The target is the TrpR-related protein YerC/YecD from Enterococcus.

Target sequence: MKIDKIQDGHGDEFFRSLLALETLEDCYNYFDDLMTLKELDSMIQRFEVAKLLVLNKTYSDISEATGSSTTTISRVKRILDEGNGGLLEMVHRIDEQDDRELHR

Starting minibinder sequence: SNHSEADLQALIDELDDKGSDIEKYFKDNPGLTDKEADDILDGYHLEAFDLMEDYSEDQQDKVDAFFNEKYFELLDVAMNN

Modelled complex:
Amino acid sequence: MKIDKIQDGHGDEFFRSLLALETLEDCYNYFDDLMTLKELDSMIQRFEVAKLLVLNKTYSDISEATGSSTTTISRVKRILDEGNGGLLEMVHRIDEQDDRELHR
Amino acid sequence: SNHSEADLQALIDELDDKGSDIEKYFKDNPGLTDKEADDILDGYHLEAFDLMEDYSEDQQDKVDAFFNEKYFELLDVAMNN
């Protein structure tokens, strides 16, 4: 995995902090404190690009909707197709949550 | 990385030449869907990623800017042919 360069214990502690988030408010508060707006926007953008790629949208549609360059879109597509499956799995989980909300 | 400005320009010229081949393909093959054109142009991105791997971040940003503009130029050829 690419993150093998992260020091032992520090990476695990950080990722456990993510698992301790319970609400959207927790997430907004935590990431607003932790990151610059530019860094957070970049992460959100990559996730939105991933969602639209899973929906089989065109690069033109994705670029217009997210403001992403075609290079960014292509890199995210490569991650979805050839990566570790983590991003794809999370897109599926969020889609499943959204489906349950629509059927409440 | 050990890449000069001349190396960078040669890479951009090579990618521009490949773009001309894709333009010819689109003109010879009218009726492609946006998704079919995206698939072909994605192959163009993959080739560029491999060629620029050893270039500096600033040099890769210049290649990325070239690609973003070229992508939509070629897509316009595919869709208006």
């Amino acid at each position: 995995m690419k993150i093998d360069k992260i020091q032992d214990g520090h990476g695990d502690e950080f990722f456990r902090s993510l698992l301790a988030l319970e609400t959207l408010e927790d997430c907004y508060n935590y990431f607003d404190d932790l990151m610059t707006l530019k860094e957070l926007d970049s992460m959100i953008q990559r996730f939105e690009v991933a969602k639209l790629l899973v929906l089989n949208k065109t690069y033109s549609d994705i670029s217009e909707a997210t403001g992403s360059s075609t290079t960014t879109i292509s890199r995210v597509k490569r991650i979805l197709d050839e990566g570790n499956g983590g991003l794809l799995e999370m897109v599926h989980r969020i889609d499943e949550q959204d489906d349950r909300e629509l059927h409440r | 990385s050990n890449h000069s400005e001349a190396d960078l320009q040669a890479l951009i010229d090579e990618l521009d030449d490949k773009g001309s081949d894709i333009e010819k393909y689109f003109k010879d093959n009218p009726g492609l869907t946006d998704k079919e054109a995206d698939d072909i142009l994605d192959g163009y991105h993959l080739e560029a990623f491999d060629l620029m791997e050893d270039y500096s971040e600033d040099q890769q940003d210049k290649v990325d800017a070239f690609f973003n503009e070229k992508y939509f130029e070629l897509l316009d050829v595919a869709m208006n042919n």

All structures and outcomes here are computed predictions, with no experiment behind them.

## Variant 1: position 64

Problem: The binder's Asp64 rests against target Thr71. I only have budget for variants predicted to improve binding. Does aspartate 64 to alanine qualify?

Solution: It doesn't; predicted binding falls sharply, and the starting design remains our template. The variant cannot be placed reliably on the target. Alanine may be too small, or lack a useful charge.

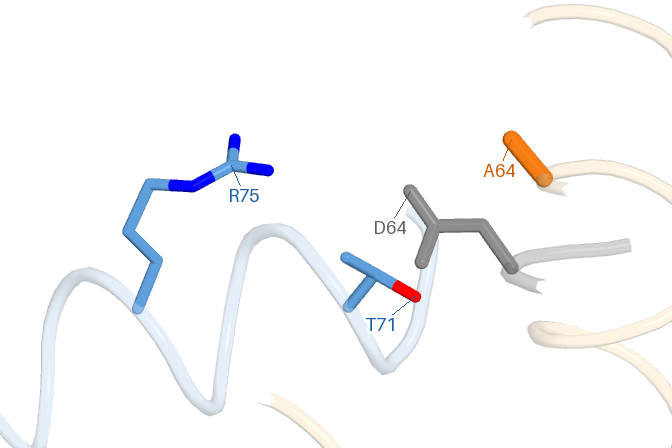
Aspartate 64 to alanine, with the old side chain gray, the new one orange, and target Thr71 and Arg75 blue. Each close-up shows one of several predicted models, with close polar atoms joined by dashes; some don't hold up in repeat predictions, and the text doesn't count them.

## Variant 2: position 68

Problem: Binder Asn68 touches target Ser69 and hydrogen-bonds to the backbone of Thr70. Does the asparagine 68 to tyrosine variant gain or lose affinity compared with the template?

Solution: It loses a great deal of predicted affinity. Its contacts are uncertain, but a bulky ring plausibly cannot fit where a small amide meets the target backbone.

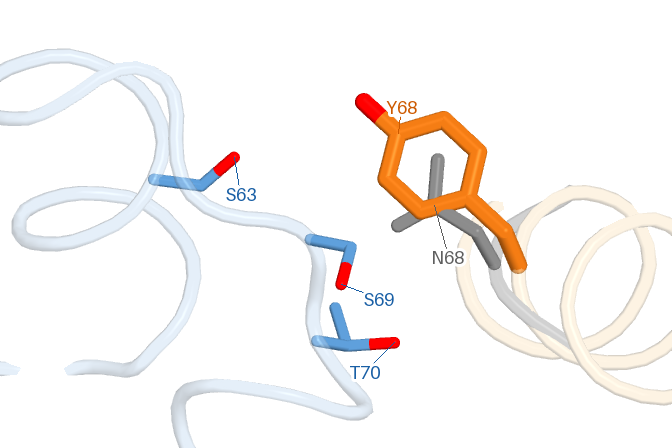
Asparagine 68 to tyrosine, overlaid on the template's pose, with target Ser63, Ser69 and Thr70.

## Variant 3: positions 35 and 45

Problem: Binder Lys35 hydrogen-bonds to target Asn56 and touches Thr58, while binder His45 meets target Thr70, Thr71 and Ser74. Tell me whether lysine 35 to tryptophan with histidine 45 to threonine gains or loses affinity.

Solution: The pair loses heavily in predicted affinity. With no dependable structure, this result cannot tell us which substitution is responsible.

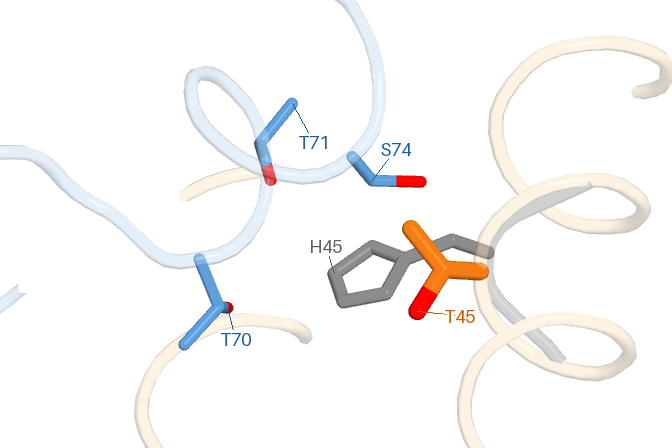
Histidine 45 to threonine, overlaid on the template's pose, with target Thr70, Thr71 and Ser74.

## Variant 4: position 42

Problem: Binder Asp42 hydrogen-bonds to target Tyr59 and Ser74. Does aspartate 42 to leucine strengthen or weaken the complex?

Solution: It greatly weakens the modelled complex, leaving the binder's placement unsettled. The likely cause is that leucine offers no hydrogen-bond partner to either target hydroxyl.

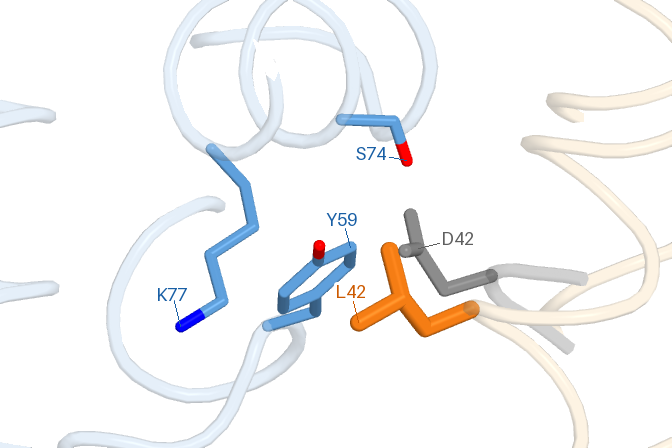
Aspartate 42 to leucine, with target Tyr59, Ser74 and Lys77.

## Variant 5: positions 38 and 71

Problem: Binder Asp38 hydrogen-bonds to the backbone of target Tyr59, and binder Tyr71 lies against target Tyr59 and Thr70. I'm deciding whether to order aspartate 38 to glutamate with tyrosine 71 to phenylalanine. Does it bind better or worse than the template?

Solution: Worse; predicted binding drops, and no clear arrangement emerges. Both substitutions are conservative, yet the added length, the missing hydroxyl or both may matter.

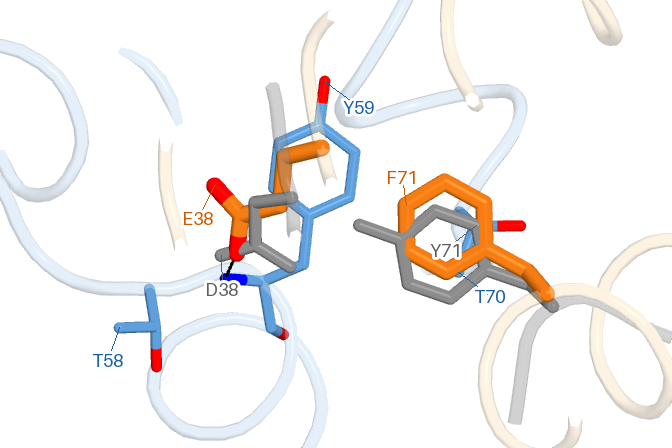
Aspartate 38 to glutamate and tyrosine 71 to phenylalanine, with target Thr58, Tyr59 and Thr70.

## Variant 6: positions 49 and 71

Problem: Binder Phe49 covers target Thr71, Ser74 and Arg75, and binder Tyr71 meets target Tyr59 and Thr70. Does phenylalanine 49 to tyrosine with tyrosine 71 to arginine earn a place in my budget?

Solution: It doesn't; computed binding goes far down. The geometry is unresolved, though either an extra hydroxyl or a flexible charge replacing a ring could disturb aromatic packing.

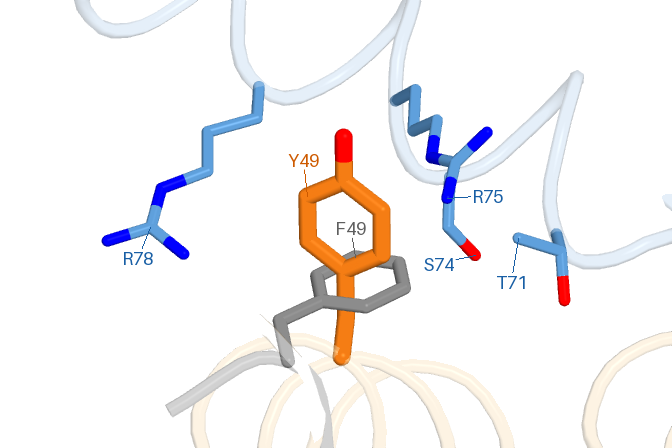
Phenylalanine 49 to tyrosine, with target Thr71, Ser74, Arg75 and Arg78.

## Variant 7: positions 38 and 67

Problem: Binder Asp38 bonds to the backbone of target Tyr59, while binder Phe67 only grazes target Thr70 and Thr71. Explain whether aspartate 38 to leucine with phenylalanine 67 to leucine gains or loses affinity.

Solution: It loses much predicted affinity, and its contacts cannot be trusted. Leucine's side chain cannot replace the aspartate's hydrogen bond, which is a plausible cause, although neither substitution is tested alone.

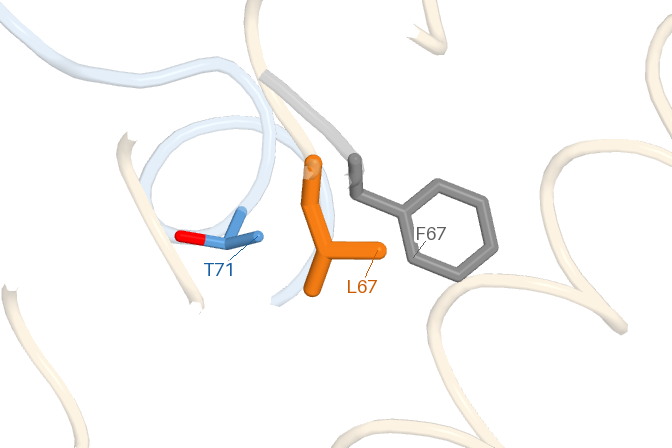
Phenylalanine 67 to leucine, with target Thr71.

## Variant 8: positions 42 and 68

Problem: Binder Asp42 bonds to target Tyr59 and Ser74, and binder Asn68 to the backbone of target Thr70. Tell me how affinity moves with aspartate 42 to glutamate and asparagine 68 to aspartate.

Solution: Predicted affinity falls, with no well-defined complex to inspect. A longer acid at 42 or a lost amide donor at 68 could upset those hydrogen bonds.

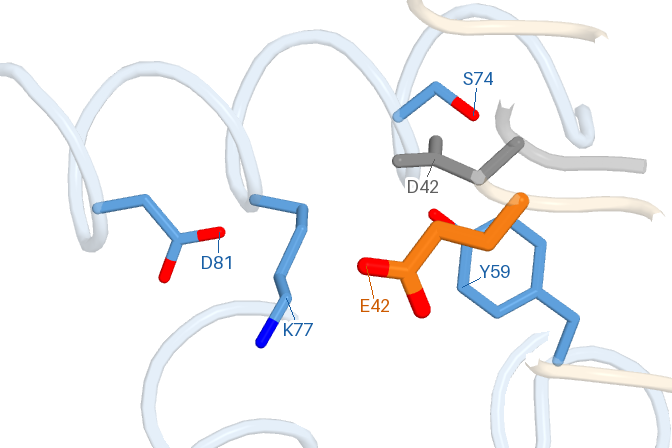
Aspartate 42 to glutamate, with target Tyr59, Ser74, Lys77 and Asp81.

## Variant 9: positions 35 and 46

Problem: Binder Lys35 contacts target Asn56 and Thr58, and binder Leu46 leans on target Arg78. Does lysine 35 to glutamate with leucine 46 to valine strengthen or weaken the complex?

Solution: It weakens the predicted complex and leaves its arrangement in doubt. Charge reversal beside the target loop and valine's shorter reach are both possible causes.

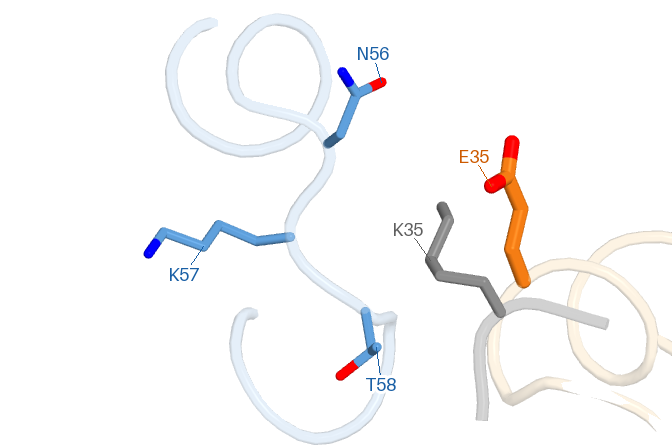
Lysine 35 to glutamate, with target Asn56, Lys57 and Thr58.

## Variant 10: positions 25 and 35

Problem: Binder Tyr25 makes no consistent contact with the target, whereas binder Lys35 reaches target Asn56 and Thr58. If I order tyrosine 25 to valine with lysine 35 to glutamine, should I expect better or worse binding?

Solution: Far worse, by prediction, and there are no reliable contacts to explain it. Valine might unsettle the binder's first helix, or glutamine might serve the target loop poorly.

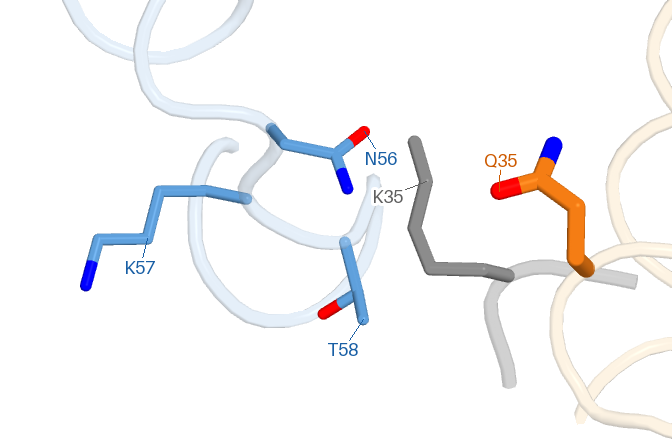
Lysine 35 to glutamine, overlaid on the template's pose, with target Asn56, Lys57 and Thr58.

## Variant 11: position 35

Problem: Take lysine 35 to arginine alone, keeping the positive charge beside target Asn56 and Thr58. My budget still covers only improvements. Does it qualify?

Solution: It doesn't; predicted binding goes down. The binder's placement is too uncertain to show why, but charge alone seems insufficient on this template.

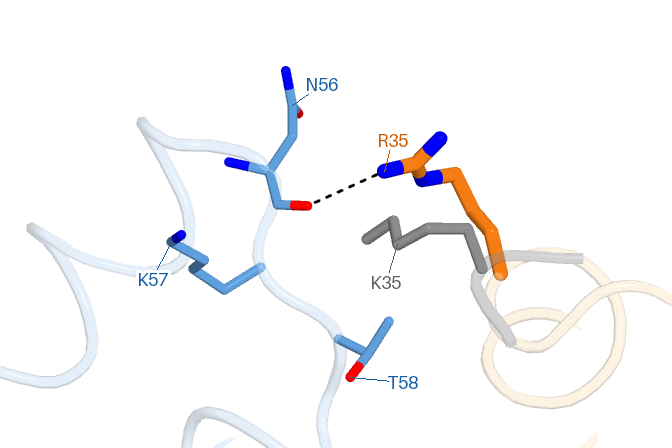
Lysine 35 to arginine, with target Asn56, Lys57 and Thr58.

## Variant 12: position 42

Problem: Return to binder Asp42, the hydrogen-bond partner of target Tyr59 and Ser74. Explain whether aspartate 42 to histidine gains or loses affinity compared with the template.

Solution: It gains a great deal of predicted affinity and becomes the template. His42 keeps both hydrogen bonds and adds packing against target Ser74 and Lys77, although binder Asn68 loses its contacts with target Ser69 and Thr70. The ring probably succeeds by combining polar atoms with a flat packing surface, a pairing that leucine and glutamate lack.

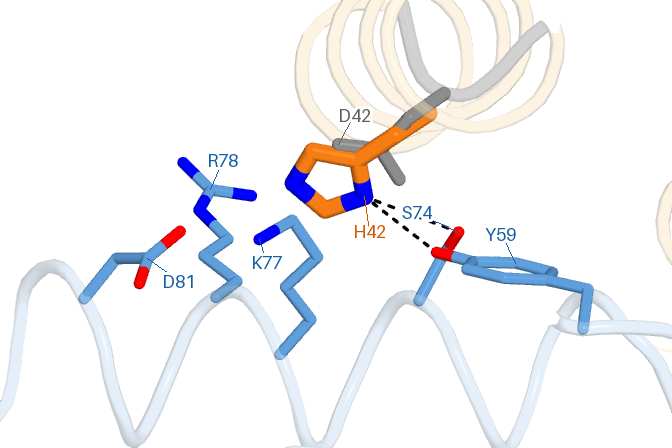
Aspartate 42 to histidine, with target Tyr59, Ser74, Lys77, Arg78 and Asp81.

## Variant 13: positions 42 and 64

Problem: Binder His42 now engages target Tyr59, Ser74 and Lys77, and binder Asp64 touches target Thr71. Does histidine 42 to methionine with aspartate 64 to tryptophan gain or lose affinity?

Solution: Predicted affinity drops steeply, and no convincing complex forms. Methionine gives up histidine's hydrogen-bonding nitrogens, and tryptophan replaces a small acid with bulk; either could be costly.

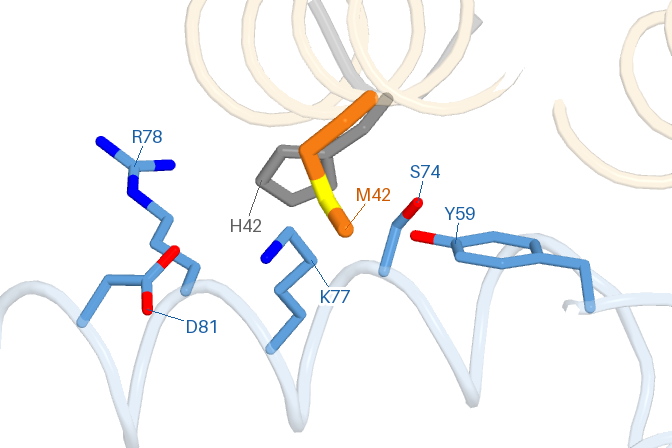
Histidine 42 to methionine, overlaid on the template's pose, with target Tyr59, Ser74 and Lys77.

## Variant 14: positions 34 and 67

Problem: Binder Asp34 sits against target Thr58, and binder Phe67 brushes target Thr70 and Thr71. Does aspartate 34 to glutamine with phenylalanine 67 to leucine strengthen or weaken the complex?

Solution: It strengthens the modelled complex, and both substitutions join His42 in the template. Gln34 keeps the Thr58 contact and adds a hydrogen bond to target Ser60. Leu67 settles against target Thr71, and binder Asn68 regains its contacts with target Ser69 and Thr70. Glutamine's reach and leucine's fit may both help, but we cannot divide the credit. Leu67's presence here also points suspicion toward position 38 in variant 7.

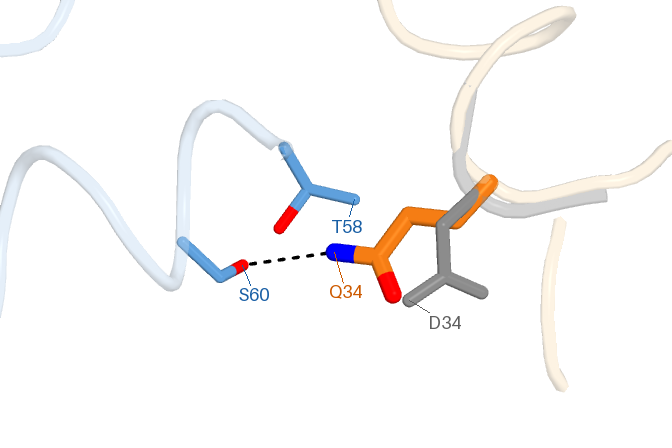
Aspartate 34 to glutamine, with target Thr58 and Ser60.

## Variant 15: position 45

Problem: Binder His45 touches target Thr70, Thr71 and Ser74, hydrogen-bonding to the serine. I'm deciding whether to order histidine 45 to threonine. Does it bind better or worse?

Solution: Neither; predicted binding is about the same, and the template keeps histidine. Thr45 still touches target Thr71 and Ser74, while binder Phe49 loses contact with target Arg78. The histidine's hydrogen bond seems dispensable here. That hints that tryptophan causes the loss in variant 3, though the templates differ.

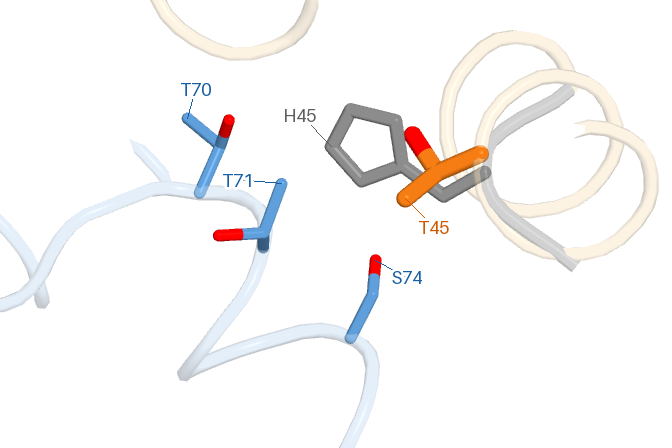
Histidine 45 to threonine, with target Thr70, Thr71 and Ser74.

## Variant 16: positions 49 and 68

Problem: Binder Phe49 spans target Thr71, Ser74, Arg75 and Arg78. Binder Asn68 touches target Ser69 and bonds to both backbone and side chain of Thr70. Does phenylalanine 49 to serine with asparagine 68 to histidine qualify for my budget?

Solution: It doesn't; predicted binding goes down. Ser49 hydrogen-bonds to target Arg75, and His68 keeps only the backbone bond. Binder Gln60 gains a bond to target Arg75, Leu46 meets target Ser74, and His45 shifts its bond from target Ser74 to Thr70. However, binder Asp64 loses a salt bridge to target Arg75, and Leu67 leaves target Thr71. The new contacts apparently fail to repay the lost packing and charge pairing, though neither substitution is isolated.

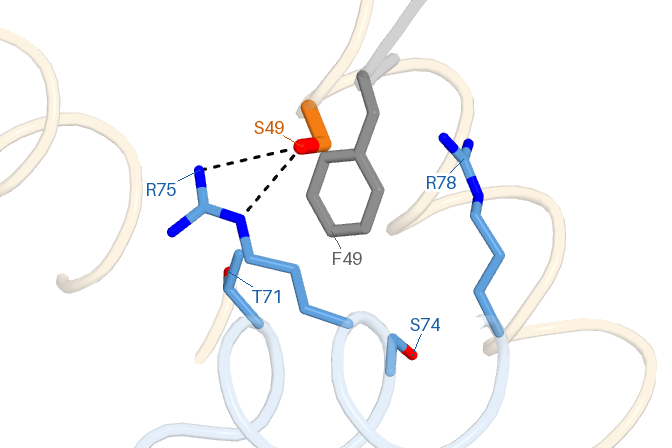
Phenylalanine 49 to serine, with target Thr71, Ser74, Arg75 and Arg78.

## Variant 17: position 35

Problem: In the present template, binder Lys35 touches only target Thr58. Explain whether lysine 35 to arginine gains or loses affinity in this setting.

Solution: Neither; predicted affinity is conserved, and lysine stays. Arg35 trades the Thr58 contact for a hydrogen bond to the backbone of target Asn56, perhaps an even exchange. Compare variant 11: the same substitution can fare differently on different templates.

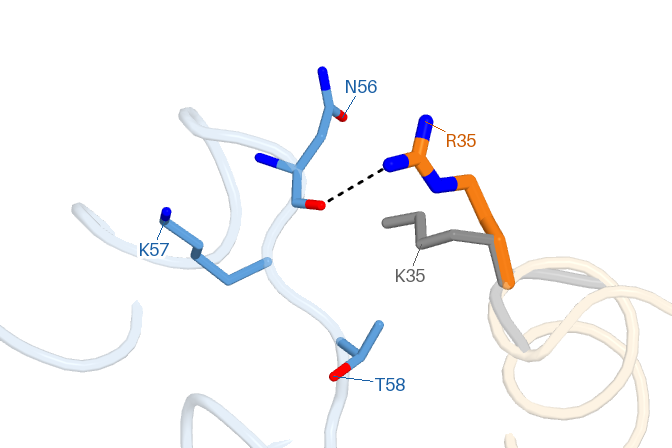
Lysine 35 to arginine, with target Asn56, Lys57 and Thr58.

## Variant 18: position 64

Problem: Binder Asp64 touches target Thr71 and forms a salt bridge with Arg75. Tell me whether aspartate 64 to tryptophan gains or loses affinity.

Solution: It loses a large amount of predicted affinity. Trp64 lies against both target residues, but the salt bridge is gone. Since small alanine also fares badly, the likeliest explanation is the missing carboxylate.

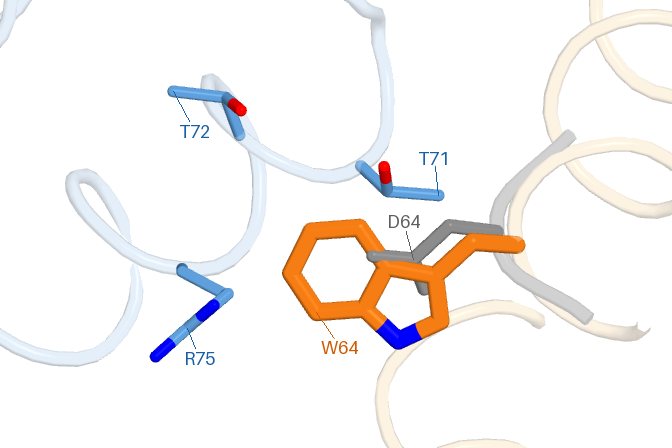
Aspartate 64 to tryptophan, with target Thr71, Thr72 and Arg75.

## What the target wants

The best design overall is variant 14, which carries Gln34, His42 and Leu67 and is predicted to bind far better than the start.

Final sequence: SNHSEADLQALIDELDDKGSDIEKYFKDNPGLTQKEADDILHGYHLEAFDLMEDYSEDQQDKVDAFLNEKYFELLDVAMNN

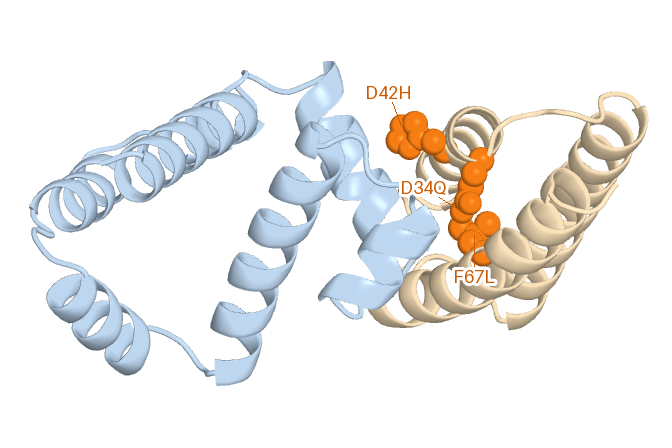
The final complex, with the target pale blue, the binder pale orange, and side chains that differ from the start as orange spheres.

The predictions favor a mix of polar contacts and packing from the binder's second and third helices. Single substitutions give the clearest lessons. Position 42 does best with histidine, which bonds to target Tyr59 and Ser74 while resting against Lys77. Position 64 favors a small acid near target Thr71 and Arg75, and position 68 a compact amide at the backbone of target Thr70.

Paired substitutions give softer support for glutamine at 34 reaching target Ser60, aspartate at 38 on the backbone of target Tyr59, and leucines at 46 and 67 against target Arg78 and Thr71, respectively. They also favor keeping binder Phe49 along the target helix and binder Tyr71 against target Tyr59 and Thr70. The final template tolerates arginine at 35 or threonine at 45, without predicted gain.

The predictions argue against leucine at 42, alanine or tryptophan at 64, and a bulky ring at 68. More tentatively, they also discourage giving up the binder's aromatic packing at 49 or 71 for small polar or charged side chains.